Antibody Fv variants against a MafI family immunity protein

The target, a MafI family immunity protein from Burkholderiaceae (possibly one domain of it): MTTLSNNDLIEANLLFVLNELEGQPEIAAYYSTTTLSYEEQMAQIREFIELAGEYGLAYEYIGGALESFPFRVSGAAAIKLLEVGLLMGFKSELDLDKRFDRR

The starting Fv: VH: QVQLQQWGAGLLKPSETLSLTCAVYGGSVSDRYWSWIRQPPGKGLEWIGEISKSGSTNYNPSLKSRVTMSVDTSKNQFSLKVSSVTAADTAVYFCARSLSKKVAISVWGKGTTVTVSS VL: QSVLTQPPSASGTPGQRVSISCSGSSSNIGSYDVWWYQQLPGTAPKLLIFDNKFRPSGVPDRFSGSKSGTSASLAISGLRSEDEADYYCAAWDDSLNAKVFGTGTKVTVL

Computed backbone of the complex, before any changes:
């Protein structure tokens, strides 16, 4: 059995949330004055996750989209976003610990 | 990771119809945008068009009258037809995927060389 | 007639920096993000830069992209022999309702 890394878990959670946002095409009407359409913004977030591994940017763009537009957020999606924030904080603390171990 | 395999007849006579097929592996043809791009020998890339997950098509205006794209969901494939070919249609043809309409093409097939005799 | 214009060639010696321009208009680069593709001889194009400046995983950081107004630029620092390829910019164009590719630049490593 393969154990998932923190990056594997972050990616899976971000994609779960993104898949839910992609399932709300009715929100596209709120994008009428934006540079990017709803579909284009969803694709841009997916590029950050799948092409570049820019999970921090993806997380921030998802948060910005949820703040700006009336997406529905399931309890499962909310928990997964919270978990991403915690895992990214966990990873940051580990990186600091490695730096201090060098003395 | 999505992979694309493409095939079709490589040698045509003028006035024939070019027909190419691209199979999608590691993903569903019903999920994204699927494109064809061509490159004449020694020349640049030319976008031919795309077909969306909903089946909507968008073609390069210079080719629109001769181009048809289609999807076969049962085989997880998409196809290109170019009617009334001439020597000007000689090129390497690539199938490709993008995640959405105004977004970069990120996955490419290996290309199929098509030669129109004349 | 291409709507995105690039120089036909660029060259440098190993270790130098080479820049490739891409000139467009308000209907494409002025309104939409720029993409760059590398095409090694005899191969399919590969996405090198997306959304003006972001690199897919596996693309070295010596490749960088930028955009200003209706023009874009790709820079290759620390030029290496394996960078000898054709490079294409690309973008969406509202006037054509299409994706468009630049005229292409052959990079030669001297």

The site is mostly helical. At one end are the acidic E39 and E40, in the middle A43, Q44, R46 and E47, and at the other end a hydrophobic patch of F48, L51, A52 and L57. Heavy and light chain residues carry the prefixes H: and L:, target residues have no prefix, and numbering is sequential along each chain.

Every structure and outcome here comes from calculation, with nothing measured in an assay. Each design is compared with the baseline, the best sequence up to that point.

1. Two replacements fall in CDR-H3: K to R at position H:102, where the lysine lies against E40, and S to Y at position H:106, where the serine rests on L51. The design is predicted to bind much more weakly. No reliable pose emerges, so the cause is uncertain, though a tyrosine ring may be too large for the space beside L51.

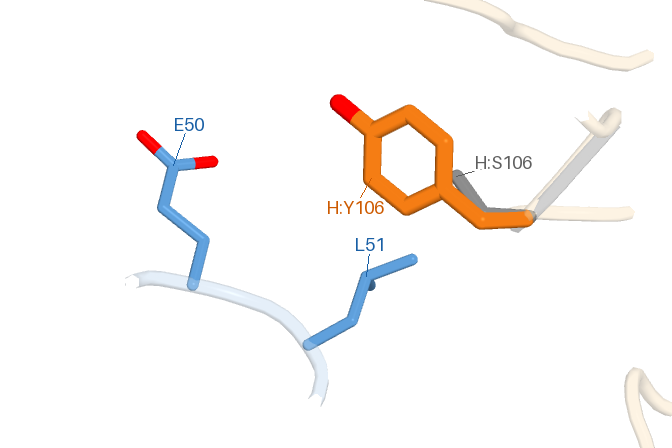
S to Y at position H:106 near E50 and L51, overlaid on the baseline pose, with the old side chain gray, the new one orange and target residues blue. The close-ups each come from a single predicted structure, whose polar contacts are dashed; the text counts only contacts that most of the models share.

2. This design combines Y to H at position H:33 in CDR-H1 with L to Y at position H:99 in CDR-H3. The original tyrosine touches and hydrogen bonds to E39, while the leucine covers A43, R46 and E47. The calculation disfavors the pair and cannot place the Fv with confidence. Histidine may be too short to reach E39, or the larger ring at H:99 may fit poorly against the helix.

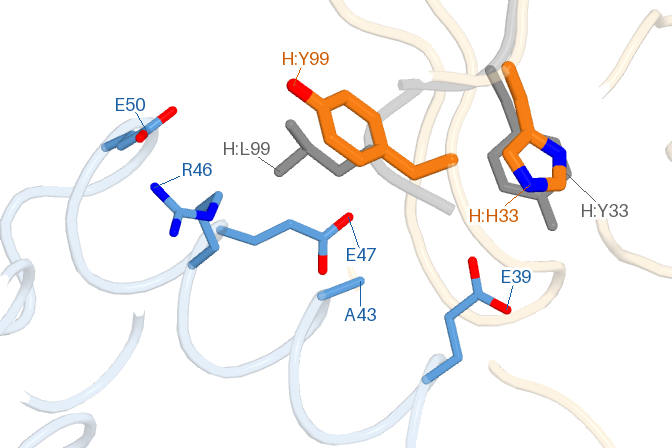
L to Y at position H:99 and Y to H at position H:33, overlaid on the baseline pose, with E39, A43, R46, E47 and E50.

3. Y to R at position H:33 comes with K to H at position H:53 in CDR-H2. Both old residues meet E39, the tyrosine through its hydrogen bond and the lysine only glancingly. Predicted binding is weaker, and the pose is uncertain. Arginine looks like a natural partner for glutamate, but its charge may not make up for a rigid ring and a well-placed hydroxyl.

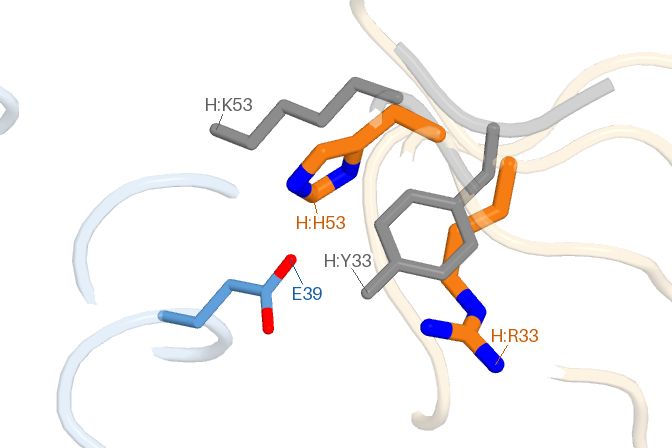
Y to R at position H:33 and K to H at position H:53, beside E39.

4. Y to R at position H:33 is now paired with S to T at position H:100 in CDR-H3, whose serine also lies against E39. The combination is predicted to be damaging. There are no dependable new contacts to inspect, but the shared loss of H:Y33 is a plausible link between designs 2, 3 and 4.

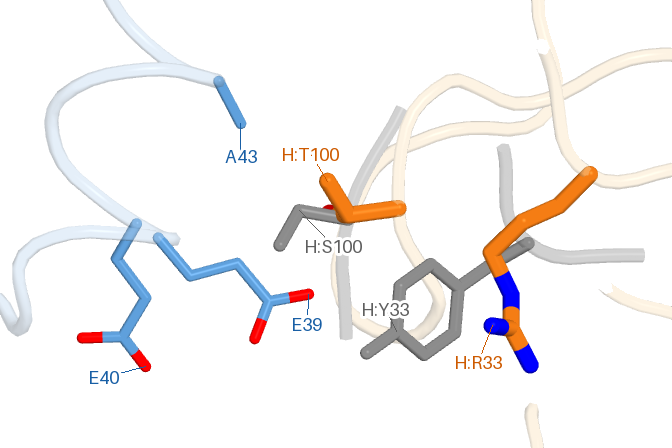
S to T at position H:100 and Y to R at position H:33, with E39, E40 and A43.

5. The replacements are K to Y at position H:102, next to E40, and F to V at position L:54 in CDR-L2, where the phenylalanine contacts F48 and L57. This design is strongly disfavored by the calculation, which finds no settled binding mode. Valine may be too short for the hydrophobic patch, and the tyrosine removes a positive charge from beside an acid.

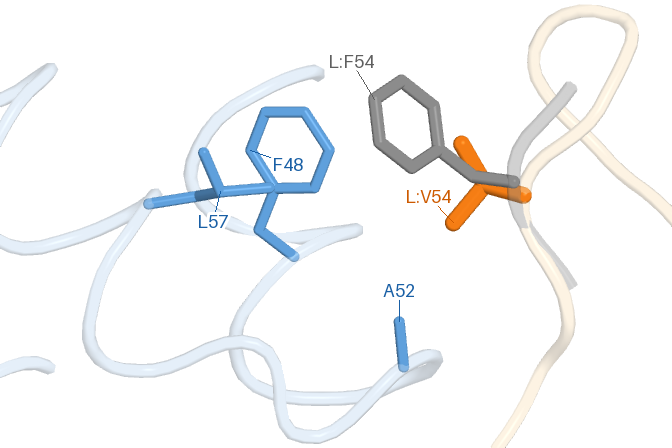
F to V at position L:54, with F48, A52 and L57.

6. R to Y at position H:97 alters a CDR-H3 residue with no lasting target contact, and F to R at position L:54 exchanges the ring that sits on F48 and L57. Much weaker binding is predicted. The geometry is unresolved, but a charge against the hydrophobic patch is probably costly, and H:R97 might help shape its loop.

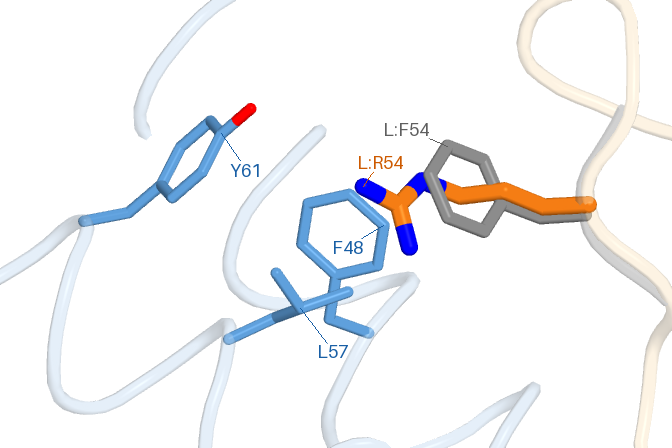
F to R at position L:54, overlaid on the baseline pose, with F48, L57 and Y61.

7. V to S at position H:103 in CDR-H3 accompanies D to F at position L:33 in CDR-L1. The valine sits against A43 and E47, and the aspartate just grazes Q44. The design is predicted to bind more tightly and becomes the baseline. H:S103 keeps only faint contact with A43 and E47, while L:F33 settles against L36 and Q44. Trading an acid for a packing surface near an acidic target is a likely benefit, although neither replacement is tested alone.

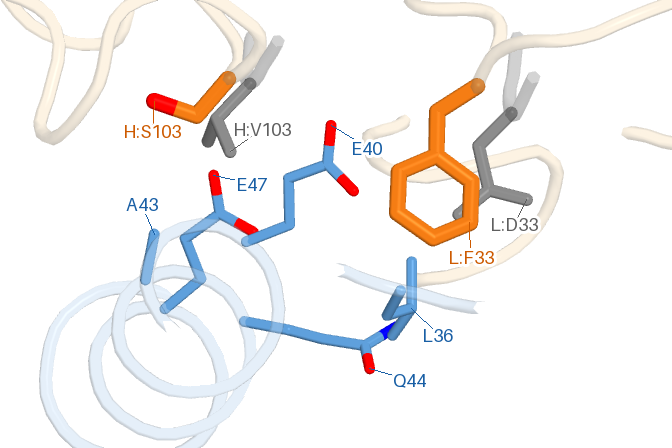
V to S at position H:103 and D to F at position L:33, with L36, E40, A43, Q44 and E47.

8. Y to H at position H:33 joins L to F at position H:99. In this baseline the tyrosine hydrogen bonds to E39, and the leucine contacts R46 and E47. The result is disfavored by the calculation. The Fv adopts a different pose, with H:F99 against E40, A43, Q44 and E47 and no steady partner for H:H33. The ring's new contacts apparently do not offset the rearrangement and the lost hydrogen bond.

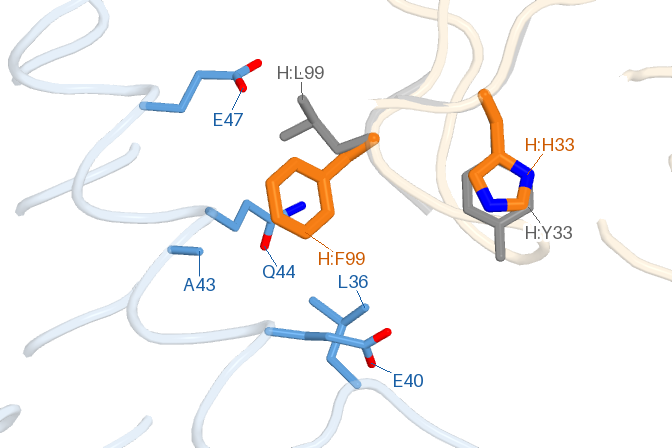
L to F at position H:99 and Y to H at position H:33, with the baseline overlaid on the new pose, near L36, E40, A43, Q44 and E47.

9. Y to N at position H:33 changes the hydrogen bond partner of E39, and D to K at position L:51 reverses a CDR-L2 charge that sits close to the similarly charged E47. Together they are predicted to be very damaging. L:K51 lies against Q44 and F48 without forming a salt bridge to E47, and H:N33 makes no stable contact. The design seems to give up the E39 bond with no charge pair in return.

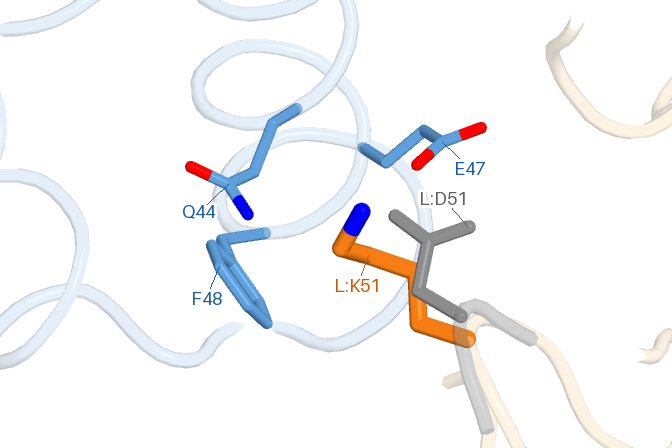
D to K at position L:51, with Q44, E47 and F48.

10. Here R to D at position H:32 in CDR-H1 is combined with A to Y at position H:104 in CDR-H3. The arginine is near another positive charge, R46, and the alanine brushes E47. The calculation strongly disfavors the design and yields no trustworthy pose. The charge reversal looks sensible in isolation, so crowding by the tyrosine is one suspect, but the effects cannot be separated.

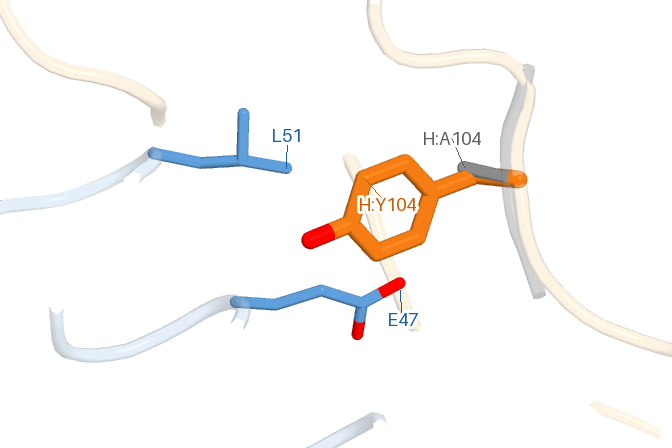
A to Y at position H:104, overlaid on the baseline pose, with E47 and L51.

11. S to K at position H:100 replaces a serine against E39, and F to Q at position L:54 replaces the ring on F48 and L57. This Fv is predicted to bind far more weakly, and its placement is uncertain. Glutamine is probably too polar for the patch, and lysine may lack room despite its complementary charge.

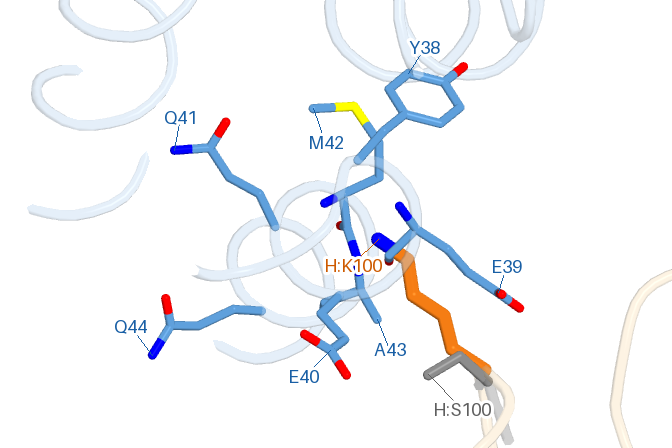
S to K at position H:100, overlaid on the baseline pose, with target residues Y38 through Q44.

12. Both replacements are in CDR-L2: D to N at position L:51, near E47, and F to L at position L:54, on F48 and L57. The calculation favors the pair, and both are carried forward. L:N51 lightly touches Q44 and F48, and L:L54 stays on F48. Elsewhere, H:K102 gains a salt bridge to E40 and the H:A104 backbone hydrogen bonds to E47, while L:F33 leaves L36. Removing the repulsion with E47 while keeping L:54 hydrophobic may let CDR-H3 seat better.

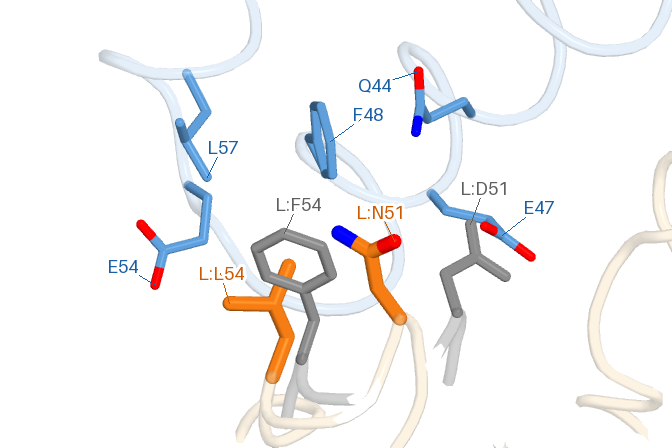
F to L at position L:54 and D to N at position L:51, with Q44, E47, F48, E54 and L57.

13. Two leucines change: L to Y at position H:99, over A43, R46 and E47, and L to N at position L:54, against F48. Predicted binding falls sharply. H:Y99 keeps the old contacts, reaches E50 and L51, and hydrogen bonds to E50, while L:F33 regains L36. L:N54, however, hardly meets F48. Lost hydrophobic packing may outweigh the additions, or the tyrosine may carry a cost of its own.

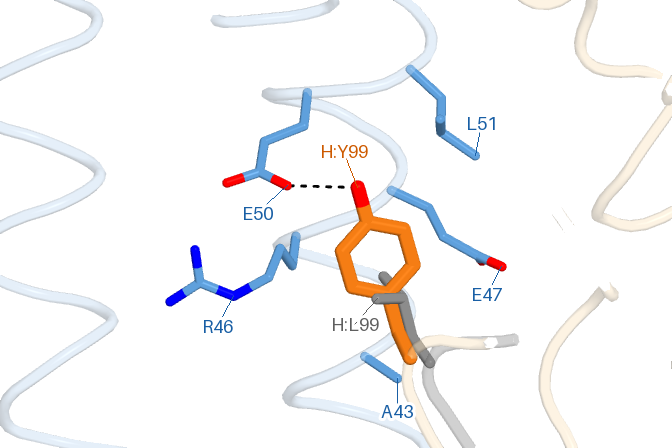
L to Y at position H:99, with A43, R46, E47, E50 and L51.

14. K to N at position H:53 removes a lysine that now forms a salt bridge with E39, and S to V at position H:106 changes the serine on L51. The design is predicted to be highly damaging, with no well-defined complex. Either the missing charge pair or a branched side chain in a tight space could be responsible.

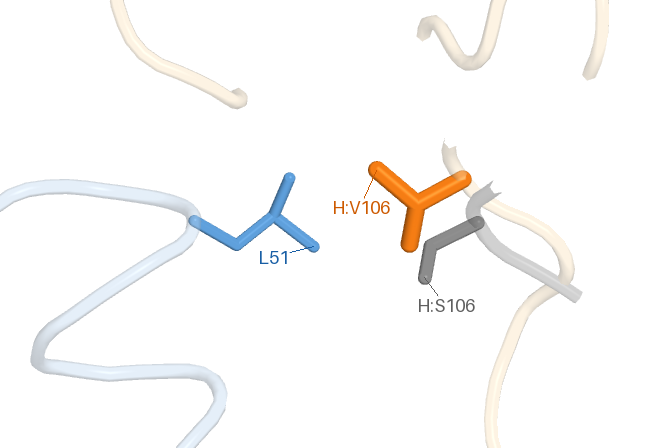
S to V at position H:106, beside L51.

15. L to D at position H:99 is paired with F to W at framework position L:50. The leucine contacts A43, R46 and E47, and the phenylalanine spans E47, L51 and A52. Binding is expected to be much weaker, and no convincing pose is found. Aspartate would put a negative charge near E47 in place of nonpolar surface, and tryptophan may overfill the phenylalanine's space.

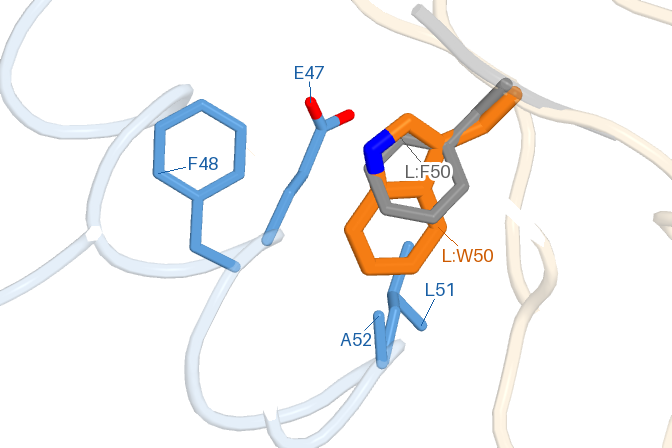
F to W at position L:50, overlaid on the baseline pose, with E47, F48, L51 and A52.

16. S to R at position H:103 lengthens a residue that skims A43 and E47, while F to V at position L:50 shortens the one covering E47, L51 and A52. The calculation heavily disfavors this combination. H:R103 meets Q44 and forms a salt bridge with E47, but L:V50 retains only L51. H:R32, H:L99 and L:L54 pick up contacts with R46, L51 and A52 respectively, whereas H:Y33 loses its packing against E39 and H:K102 loses both packing and salt bridge with E40. The gains probably cannot repay the losses at both ends of the site.

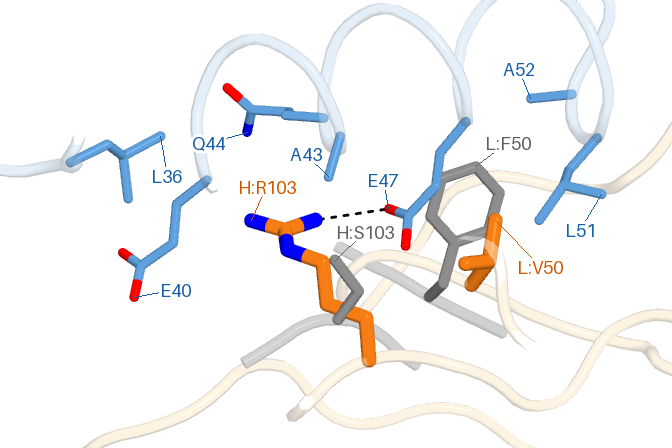
S to R at position H:103 and F to V at position L:50, with L36, E40, A43, Q44, E47, L51 and A52.

17. S to D at position H:52 in CDR-H2 and I to L at position H:105 in CDR-H3 change residues with no persistent target contact. The pair is predicted to be advantageous and enters the baseline. Neither new residue steadily touches the target, so the contacts do not explain the result. An effect on loop shape is possible.

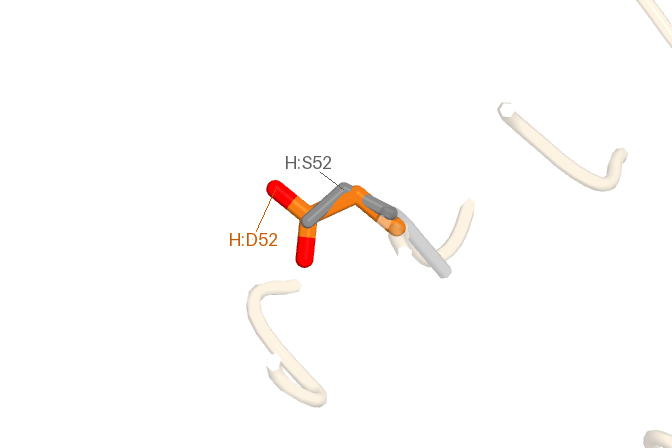
S to D at position H:52, with no target residue near enough to be drawn.

18. Y to R at position H:33 comes with L to G at position H:99. The tyrosine lies against E39 and hydrogen bonds to it, and the leucine now rests on A43 and R46. The design is predicted to bind much more weakly and has no reliable pose. Glycine removes the packing side chain and may loosen CDR-H3, probably compounding the loss of the tyrosine.

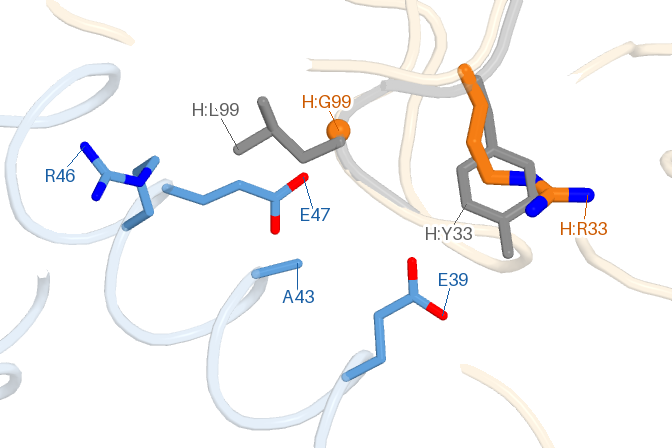
L to G at position H:99 and Y to R at position H:33, overlaid on the baseline pose, with E39, A43, R46 and E47.

The best overall is design 17, which also carries the replacements from designs 7 and 12. Its interface is modelled with confidence, and it is predicted to bind much more tightly than the starting Fv.

Its sequence: VH: QVQLQQWGAGLLKPSETLSLTCAVYGGSVSDRYWSWIRQPPGKGLEWIGEIDKSGSTNYNPSLKSRVTMSVDTSKNQFSLKVSSVTAADTAVYFCARSLSKKSALSVWGKGTTVTVSS VL: QSVLTQPPSASGTPGQRVSISCSGSSSNIGSYFVWWYQQLPGTAPKLLIFNNKLRPSGVPDRFSGSKSGTSASLAISGLRSEDEADYYCAAWDDSLNAKVFGTGTKVTVL

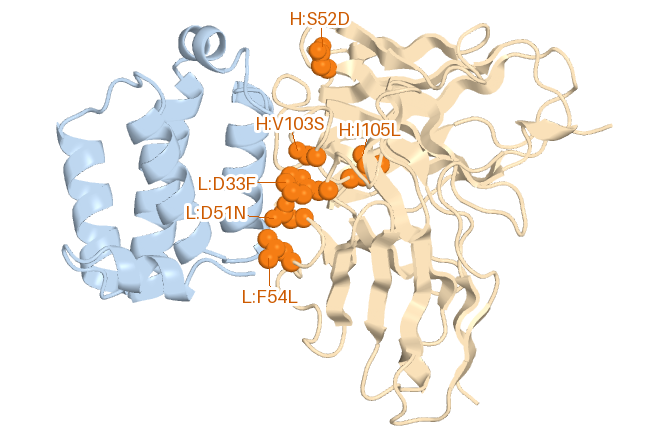
The whole final complex, with the target pale blue, the Fv pale orange and the side chains that differ from the start as orange spheres.

So what does this target want? At the acidic end, the predictions favor a tyrosine at H:33 to hydrogen bond with E39, a lysine at H:102 to pair with E40, and keeping H:K53 and the small H:S100. In the middle, they favor leucine at H:99 against A43 and R46, small residues at H:103 and H:104, with the latter's backbone bonding to E47, and uncharged residues in place of the aspartates at L:33 and L:51. At the hydrophobic end, they favor phenylalanine at L:50, a sizeable nonpolar residue such as leucine at L:54, and serine at H:106. L:P56 also packs against L51, and L:S57 makes a backbone hydrogen bond to it.

The calculation disfavors designs that replace H:Y33, H:L99 or L:F50, add bulk at H:100, H:104 or H:106, or make L:54 short, polar or charged. Adding positive charge is not enough either, despite the acidic surface. Because every replacement comes with a partner, these preferences for single positions remain inferences.